The target was mL53, a protein of the mitochondrial ribosome's large subunit, here from Zoopagales. The sequence may cover one domain of it.

Target sequence: MTSIVRHLTQVTATIPSMHRGNKSCRVFLARIMTDEALRSNPTCKFQVNLVDDIQQASQLHVVFRDGLKMDLATASMKPEEILEAVGKHARKLQDKADAMG

The starting design was a nanobody, a single antibody domain that binds mainly through three loops, CDR1 to CDR3. Residues were numbered straight along each chain.

Starting design: QVQLVESGGGLVQPGGSLRLSCVDSRSISDFYMRNWYRQAPGKERELVAALFLKFLKVYADSVKGRFTISRDNAKNTVYLQMRDLKPEDTAVYYCNLLDLLTEEDDPWGQGTQVTVSS

Co-folded model of the target and the binder:
């Protein structure tokens, strides 16, 4: 299932430049940004913002094709939890698309 | 014995250019984030440039437009091309590899000194 990116229009990760202990946002990006996924939706925009504030928690902003905006504070989330949160809505959109066939 | 080796630093005048290299004798997959950090005297280490996977490049605002990160997979080398160098770029520059799948930190390398002065 590399289809999560198919349902997205934007992924913006905000990552503290000095905070190396929080990797979940980076792992999430690595898992969804496959060559196949990027080819399937070349219009999806990926952006990473570096911030100097080491007390600022990692943030993930996701916009779906239906306009839904999801903001996740990822500092306390495991990569699997991020995948589940984003994947749940992506699956809903896929199911809707399949039913309209 | 595998370790990161930074090189390419030196003394340069303002406006000058340097290309830093980071060599790792390991064969490194695309699932590594490849980073350049720097640490100036009296300051904390800061991320300067990063290469996500094979194409997504990220830069600190202070170097955007002047620095370019790249890699040569055949040589297992990551580069930092620095142009229009300024005195505030004076620092020890470190490369670092982060395995995006295992969440393991790599140890810091020795670093390479860059000094920009007239």
């Amino acid at each position: 299932m590399t289809s999560i990116v198919r349902h997205l229009t934007q992924v913006t990760a905000t990552i503290p430049s000095m905070h190396r202990g929080n990797k979940s946002c980076r792992v999430f990006l690595a898992r969804i940004m496959t060559d196949e996924a990027l080819r399937s939706n070349p219009t999806c925009k990926f952006q990473v913002n570096l911030v100097d504030d080491i007390q600022q928690a990692s943030q993930l902003h996701v916009v779906f094709r239906d306009g839904l905006k999801m903001d996740l504070a990822t500092a306390s989330m495991k990569p699997e939890e991020i995948l589940e949160a984003v994947g749940k809505h992506a699956r809903k959109l896929q199911d809707k698309a399949d039913a309209m066939g | 014995q595998v370790q990161l080796v930074e090189s390419g630093g030196g003394l340069v005048q303002p406006g000058g250019s340097l290309r830093l290299s980071c060599v790792d004798s390991r064969s490194i997959s695309d699932f590594y984030m490849r980073n350049w950090y720097r640490q100036a005297p009296g300051k904390e280490r800061e991320l300067v440039a990063a290469l996500f996977l094979k194409f997504l490049k990220v830069y600190a605002d202070s170097v955007k437009g002047r620095f370019t990160i790249s890699r040569d997979n055949a040589k297992n080398t990551v580069y930092l091309q620095m142009r229009d160098l300024k005195p505030e770029d004076t620092a020890v520059y470190y490369c670092n590899l982060l395995d995006l799948l295992t969440e393991e930190d790599d140890p810091w390398g020795q670093g390479t000194q860059v000094t920009v002065s007239s």

In the model, the nanobody sat across a helical stretch of the target running from Lys23 to Arg31, the neighboring Met33, Asp35 and Leu38, and a strand bearing Val48 and Leu50. CDR2 supplied much of the nonpolar contact: the binder's Phe52 lay against the target's Arg26 and Leu29, its Leu53 and Leu56 against Met33, its Phe55 against Leu38, and its Val58 against Val48 and Leu50. The binder's Lys54 formed a salt bridge with the target's Asp35. From CDR1, the binder's Met33 covered Arg26. In CDR3, Leu98 and Leu100 lay along the helix, while Asp105 paired with Lys23.

Structures and outcomes alike were computed, not measured. Each mutant below was compared with the parent, meaning the best design so far.

## Mutant 1: positions 55 and 103

The substitutions were glutamate in place of Phe55 and glutamine in place of Glu103. The predicted effect was neutral, so the starting design remained the parent. Phe55 had covered the target's Leu38, whereas Glu55 found no steady partner. Gln103 kept its backbone hydrogen bond to the target's Lys23 and its contact with Val27. Perhaps the charge at 103 mattered little because neither contact needed it.

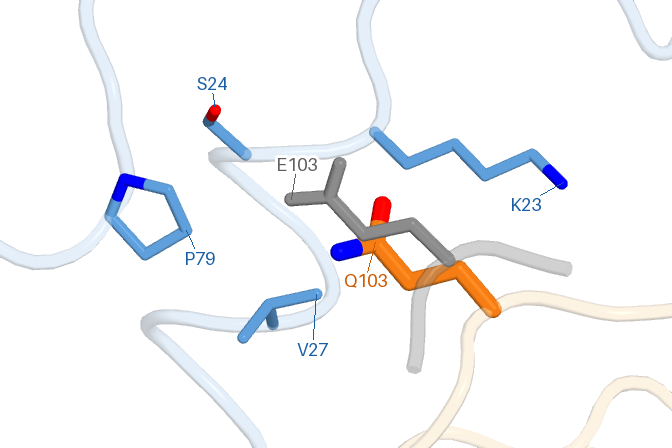
Glutamine in place of Glu103: old side chain gray, new one orange, and the target's Lys23, Ser24, Val27 and Pro79 blue. The close-ups each come from a single predicted structure, whose polar contacts are dashed; the text follows the consensus of the predictions, so the two can differ.

## Mutant 2: positions 54 and 100

This mutant had arginine in place of Lys54 and lysine in place of Leu100. It ranked better and became the new parent. Arg54 preserved the salt bridge with the target's Asp35, while Lys100 gave up Leu100's contacts with Arg26 and Ala30. Nearby, the binder's Glu103, Glu104 and Asp105 now paired with the target's Arg31, Lys23 and Arg26. Those opposite charges may have helped, but the contacts did not show which substitution mattered.

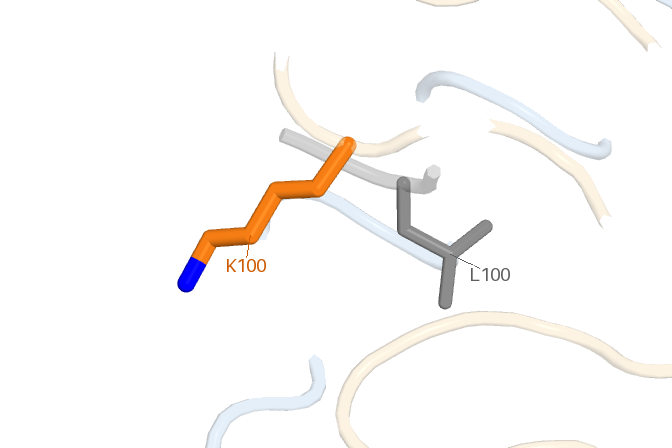
Lysine in place of Leu100, with the old binder laid onto the new pose and no target residue close enough to be drawn.

## Mutant 3: positions 52 and 98

Valine went in place of Phe52 and tyrosine in place of Leu98. The modelled interface deteriorated greatly, and the parent stayed. In the parent, Phe52 had covered the target's Leu29 and Val48, and Leu98 had covered Arg26 and Val27. The mutant's placement was too uncertain for its own contacts to be read. A tyrosine ring may simply have been too bulky for Leu98's place.

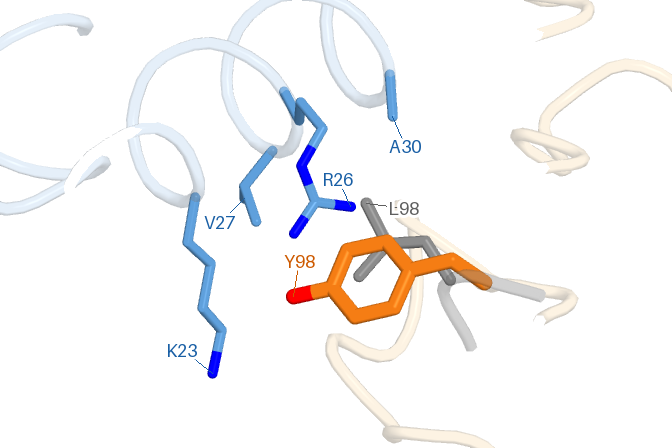
Tyrosine in place of Leu98, laid onto the earlier design's pose, with the target's Lys23, Arg26, Val27 and Ala30.

## Mutant 4: positions 53, 58 and 103

Here tyrosine stood in place of Leu53, phenylalanine in place of Val58 and tryptophan in place of Glu103. The result was a poorer predicted binder, and the parent was kept. Tyr53 left the target's Met33 and Leu38 for Thr34 and Asp35, hydrogen bonding to the latter. Phe58 still covered Val48 and Leu50. Trp103 lay against Val27 and Arg31, but Glu103's salt bridge with Arg31 was gone. Tryptophan's bulk may have suited position 103 badly.

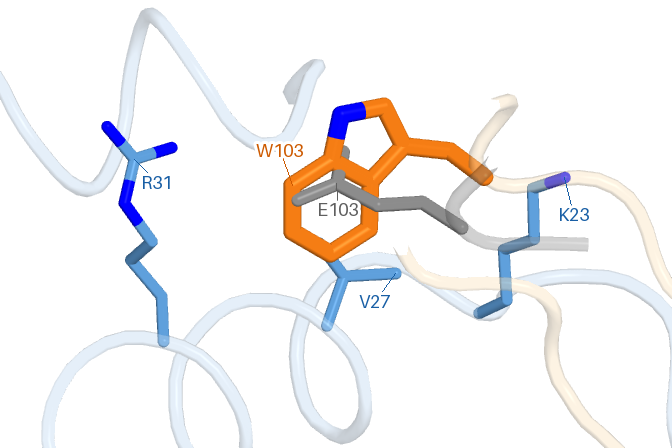
Tryptophan in place of Glu103, with the target's Lys23, Val27 and Arg31.

## Mutant 5: positions 32, 53 and 103

The three substitutions were aspartate in place of Tyr32, glycine in place of Leu53 and alanine in place of Glu103. The calculation favored this mutant strongly, and it became the new parent. Position 32 had no steady target contact before or after. Gly53 gave up Leu53's hold on the target's Met33 and Leu38. Ala103 kept its contact with Val27, losing both the salt bridge with Arg31 and an unfavorable closeness to the target's Glu80. Meanwhile the binder's Asn35 and Tyr37 gained hydrogen bonds to Arg26. A small residue may have fitted better at 103, but the three changes were never separated.

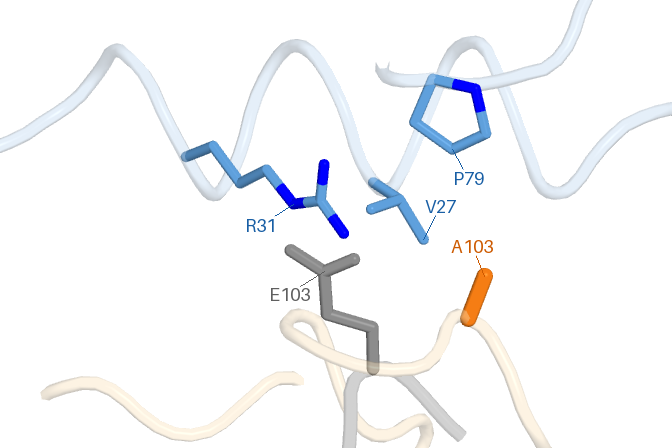
Alanine in place of Glu103, with the target's Val27, Arg31 and Pro79.

## Mutant 6: positions 55 and 100

Leucine replaced Phe55 and isoleucine replaced Lys100. This mutant ranked far worse, leaving the parent unchanged. Phe55 now covered the target's Met33, Thr34, Asp35 and Leu38; Leu55 reached only the last two. Ile100 kept its contact with Ala30 and its backbone hydrogen bond to Arg31. Leucine, smaller than phenylalanine, may have covered too little.

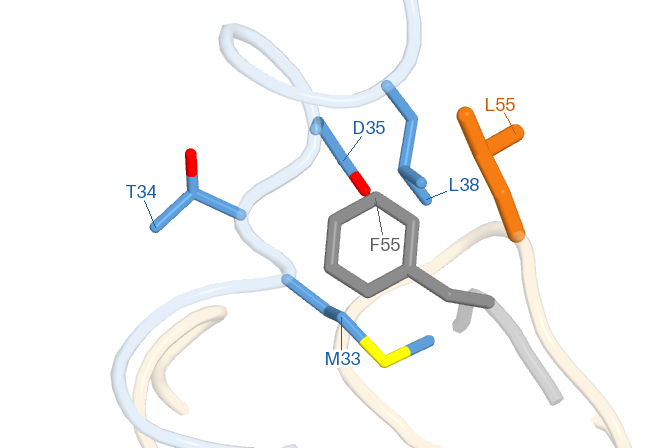
Leucine in place of Phe55, with the target's Met33, Thr34, Asp35 and Leu38.

## Mutant 7: positions 31 and 101

With tyrosine in place of Phe31 and valine in place of Leu101, the predicted effect was strongly negative. The parent stayed. Phe31 had only grazed the target's Asp35, while Tyr31 lay against Thr34. Val101 kept the backbone hydrogen bond to Arg31. The binder's Ala60 lost its contact with Leu50, but such small shifts did not explain so large a drop.

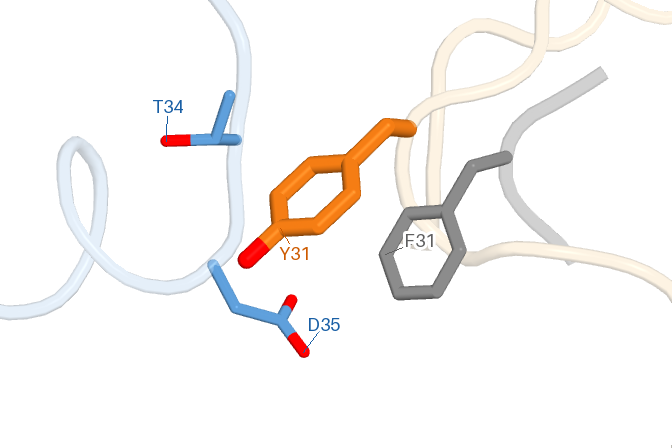
Tyrosine in place of Phe31, with the target's Thr34 and Asp35.

## Mutant 8: positions 31 and 103

Leucine in place of Phe31 was combined with tyrosine in place of Ala103. The pair was heavily disfavored by the calculation, and the parent was retained. Leu31 met the target's Thr34. Tyr103 reached Val27, Pro79 and Glu80, with hydrogen bonds to Arg31 and Glu80. Yet the binder's Phe52 lost Arg26, and its Phe55 lost Met33 and Thr34. Tyrosine's size may have gained local contacts at the expense of those in CDR2.

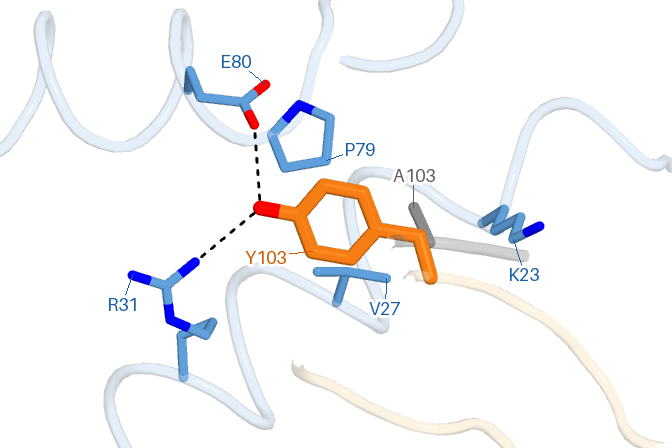
Tyrosine in place of Ala103, with the target's Lys23, Val27, Arg31, Pro79 and Glu80.

## Mutant 9: positions 31, 33 and 58

This mutant had valine in place of Phe31, glycine in place of Met33 and aspartate in place of Val58. It was a much poorer predicted binder, so the parent stood. The binder's Met33 had covered the target's Arg26 and Ala30, and Val58 had covered Val48 and Leu50. No trustworthy placement emerged to show what replaced them. A charged aspartate was probably ill suited to the nonpolar Val48 and Leu50.

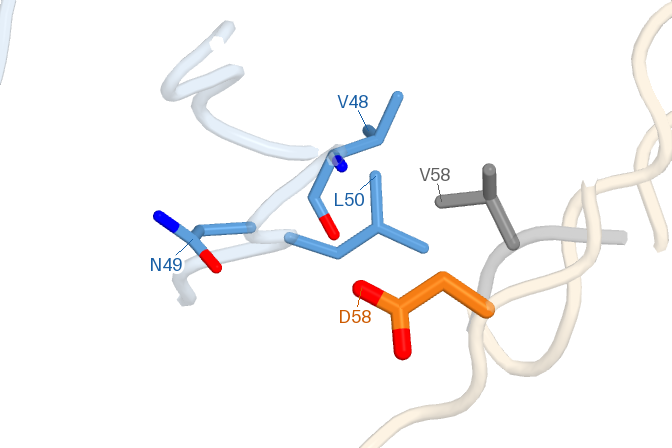
Aspartate in place of Val58, with the target's Val48, Asn49 and Leu50.

## Mutant 10: positions 98 and 101

Phenylalanine took the place of Leu98, and glycine that of Leu101. The modelled interface became far worse, and the parent was unchanged. Phe98 kept the target's Lys23 and Val27 and added Arg26. Gly101 lost the backbone hydrogen bond to Arg31, and the binder's Asp61 lost one to Leu50. The larger ring at 98 may have disturbed its surroundings despite its extra contact.

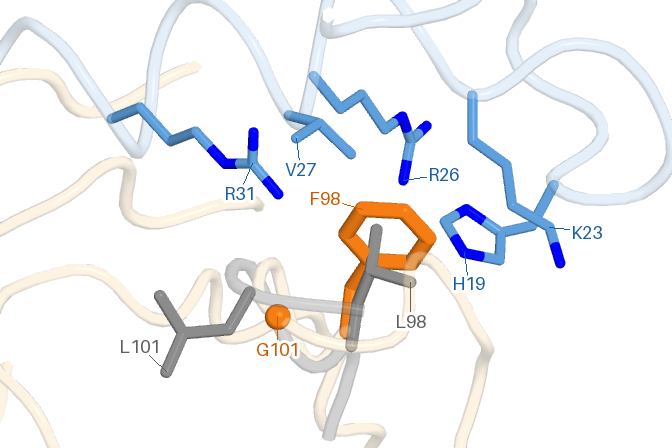
Phenylalanine in place of Leu98 and glycine in place of Leu101, with the target's His19, Lys23, Arg26, Val27 and Arg31.

## Mutant 11: positions 55 and 58

Methionine in place of Phe55 and glycine in place of Val58 gave a mutant that ranked far below the parent, which was kept. Met55 held none of Phe55's contacts steadily. Gly58 only skimmed the target's Leu50 and lost Val48. With no side chain to speak of, glycine probably left that nonpolar patch uncovered.

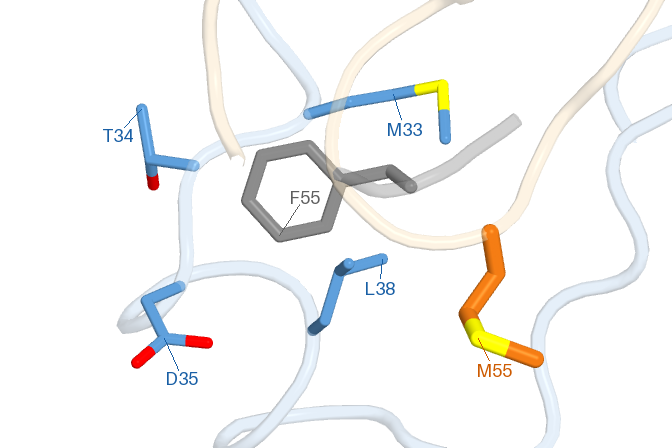
Methionine in place of Phe55, with the target's Met33, Thr34, Asp35 and Leu38.

## Mutant 12: positions 55, 57 and 100

The substitutions were leucine in place of Phe55, proline in place of Lys57 and isoleucine in place of Lys100. Again the predicted effect was strongly negative, and the parent remained. Mutant 6, which lacked the proline, had also fallen far, so proline was not needed for a large loss. Leu55 had no steady contact this time, and position 57 had none before or after. Ile100 touched the target's Ala30 and Arg31. Losing the lysine's charge may have hurt, though its contacts did not show how.

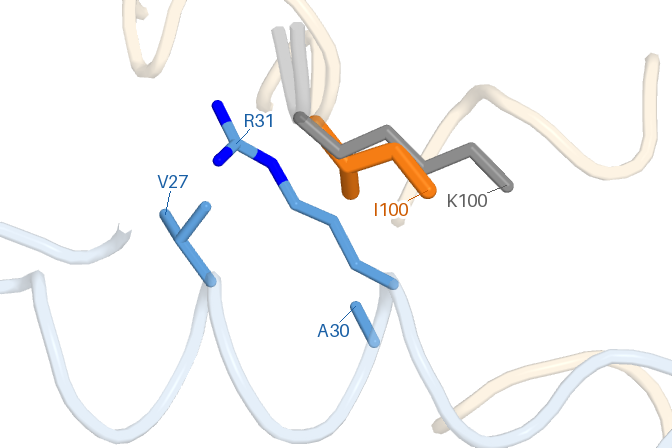
Isoleucine in place of Lys100, with the target's Val27, Ala30 and Arg31.

## Mutant 13: positions 33, 100 and 101

Valine replaced Met33, isoleucine replaced Lys100 and aspartate replaced Leu101. The mutant was far less favored than the parent, which stayed. Val33 merely brushed the target's Arg26 and Ala30, perhaps because it is shorter than methionine. Ile100 and Asp101 both kept their backbone hydrogen bonds to Arg31, so those bonds alone did not secure a good ranking.

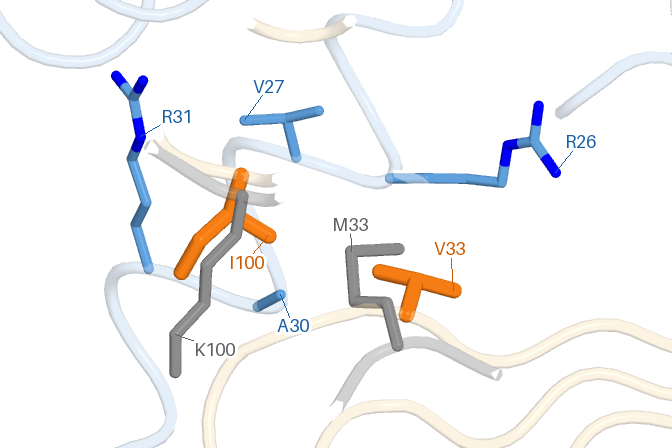
Isoleucine in place of Lys100 and valine in place of Met33, with the target's Arg26, Val27, Ala30 and Arg31.

## Mutant 14: positions 54 and 56

Lysine went in place of Arg54 and isoleucine in place of Leu56. A far poorer predicted binder resulted, and the parent held. Lys54 made only slight contact with the target's Asp35, without Arg54's salt bridge. Ile56 still covered Met33, but the binder's Phe55 lost Met33 and Thr34. The weakened pairing of opposite charges may have contributed.

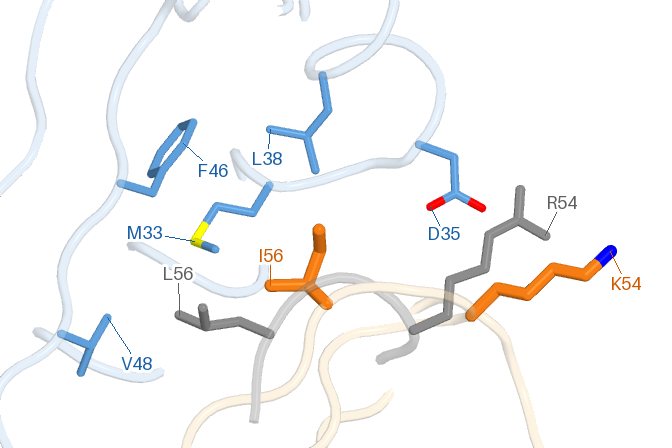
Isoleucine in place of Leu56 and lysine in place of Arg54, with the target's Met33, Asp35, Leu38, Phe46 and Val48.

## Mutant 15: positions 52 and 56

Leucine in place of Phe52 and valine in place of Leu56 made the modelled interface far worse; the parent was kept. Leu52 touched the target's Arg26 and Val48 but gave up Leu29, Ala30 and Met33. Val56 stayed on Met33. The binder's Phe55, itself unchanged, lost Met33 and Thr34, which may have added to the drop.

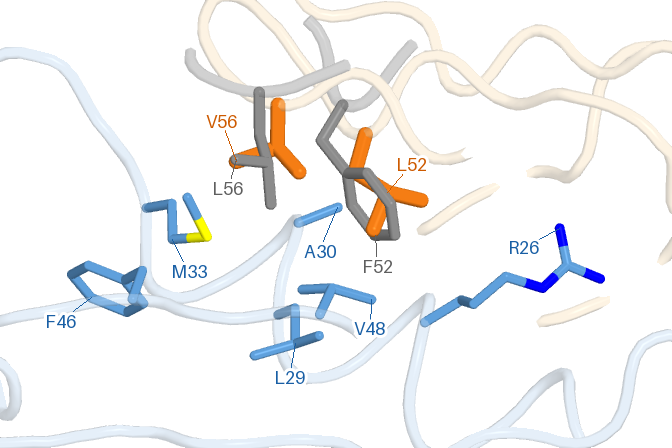
Leucine in place of Phe52 and valine in place of Leu56, with the target's Arg26, Leu29, Ala30, Met33, Phe46 and Val48.

## Mutant 16: positions 56 and 103

Tryptophan stood in place of Leu56 and tyrosine in place of Ala103. The mutant ranked much worse, and the parent did not change. Trp56 added the target's Leu38 and Phe46 to Met33, and Tyr103 gained Pro79, Glu80 and a hydrogen bond to Arg31. However, the binder's Asn35, Leu47 and Phe52 all lost contacts with Arg26. Two bulky side chains may have strained the fit elsewhere.

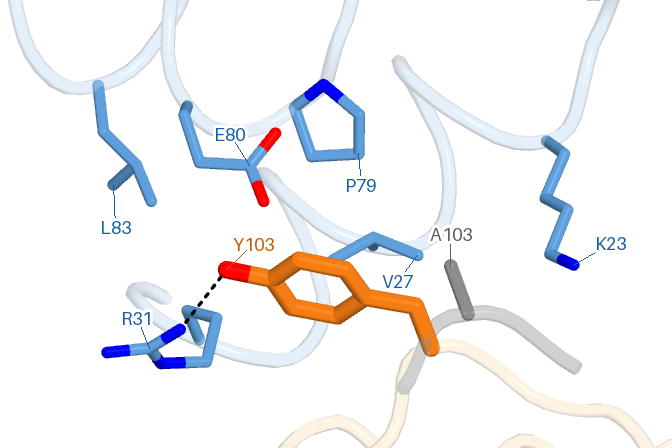
Tyrosine in place of Ala103, with the target's Lys23, Val27, Arg31, Pro79, Glu80 and Leu83.

## Mutant 17: positions 55 and 100

Serine replaced Phe55, and leucine replaced Lys100. The calculation strongly disfavored the pair, so the parent stayed. Ser55 scarcely reached the target's Leu38. Leu100 covered Val27, Ala30 and Arg31 and kept its backbone hydrogen bond to Arg31. Small, polar serine was probably a weak substitute for an aromatic ring that now had more contacts to lose than in the starting design.

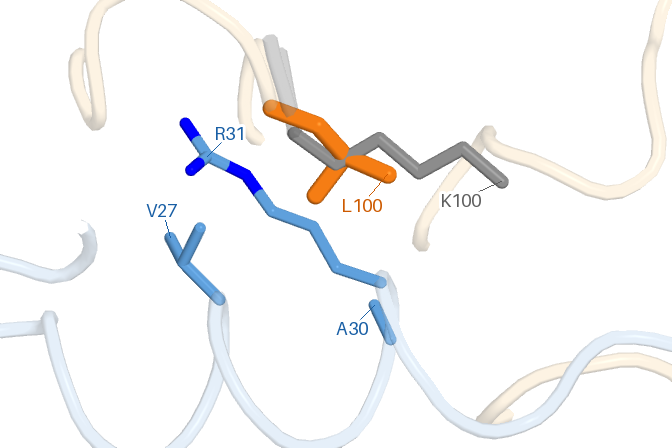
Leucine in place of Lys100, with the target's Val27, Ala30 and Arg31.

## Mutant 18: positions 33, 55 and 56

Isoleucine in place of Met33, leucine in place of Phe55 and proline in place of Leu56 were tried together. The predicted effect was strongly negative, and the parent remained. Ile33 kept the target's Arg26 and Ala30 and added Val27. Leu55 shifted to Leu29, Met33 and Phe46, while Pro56 lost Met33. The contacts did not single out a cause.

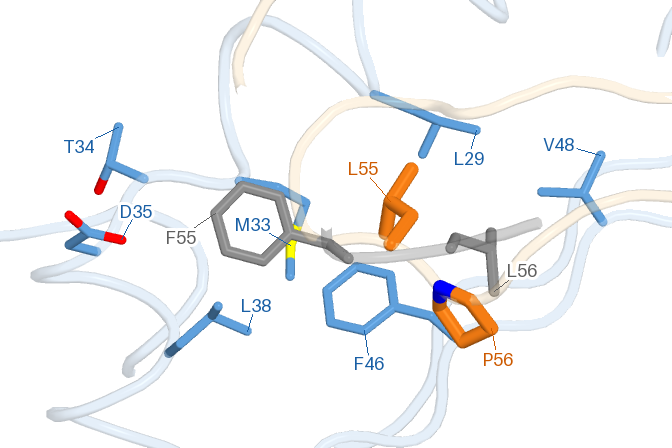
Leucine in place of Phe55 and proline in place of Leu56, with the target's Leu29, Met33, Thr34, Asp35, Leu38, Phe46 and Val48.

## Mutant 19: positions 52, 99 and 105

The substitutions were aspartate in place of Phe52, asparagine in place of Asp99 and glutamate in place of Asp105. The mutant ranked about level with the parent, which was retained. Asp52 gave up the target's Leu29, Ala30 and Met33 but formed a salt bridge with Arg26; this charge pairing may have offset the lost packing. Position 99 had no steady contact either way. Glu105 stayed against Lys23 without Asp105's salt bridge.

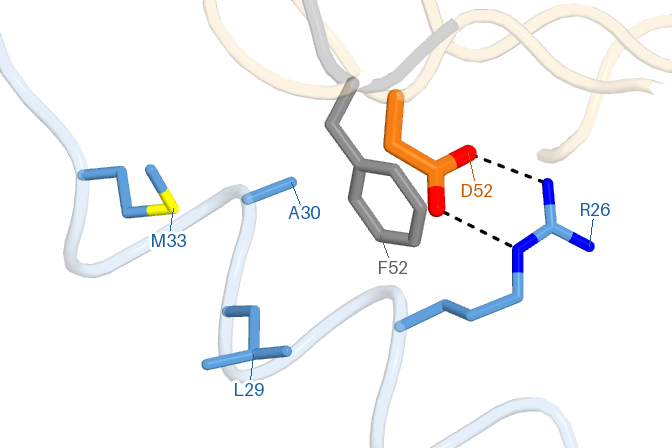
Aspartate in place of Phe52, with the target's Arg26, Leu29, Ala30 and Met33.

## The final design

The overall best was mutant 5, predicted to be a far better binder than the starting design. It carried Asp32, Gly53, Arg54, Lys100 and Ala103.

Final design: QVQLVESGGGLVQPGGSLRLSCVDSRSISDFDMRNWYRQAPGKERELVAALFGRFLKVYADSVKGRFTISRDNAKNTVYLQMRDLKPEDTAVYYCNLLDKLTAEDDPWGQGTQVTVSS

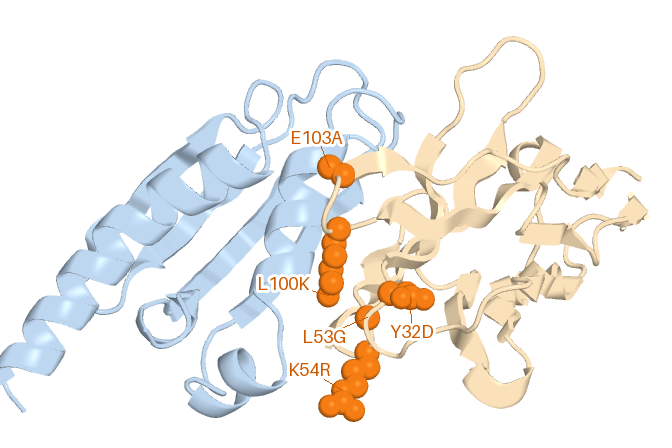
The whole final complex, target pale blue and binder pale orange, with the side chains that differ from the start as orange spheres.

## What this target wants from a binder

Every mutant combined substitutions, so these lessons are what the predictions favored, not proven effects of single residues.

At the center, they favored nonpolar side chains in CDR2: Phe55 over the target's Met33 and Leu38, Leu56 over Met33, and Val58 over Val48 and Leu50. Once mutant 5 was the parent, every mutant that changed one of these fell far, although glutamate at 55 had been neutral in the starting design. Position 52 was less clear: phenylalanine outranked valine and leucine, but aspartate, able to pair with the target's Arg26, came out level in combination.

At 54, arginine was favored for its salt bridge with the target's Asp35. In CDR1, Met33 was favored over glycine, valine and isoleucine, and Phe31 over its alternatives, though its slight contacts did not explain why.

In CDR3, the predictions favored Leu98 over larger aromatic rings, and Lys100 over leucine or isoleucine, for reasons the contacts left open. Position 103 seemed to want a small residue: alanine appeared in the best design, while every mutant with tyrosine or tryptophan there ranked worse. An acidic residue at 105 suited the target's Lys23. The main things to avoid were bulk at 98 and 103, lost nonpolar cover at 55 and 58, and the assumption that more contacts mean a better predicted binder.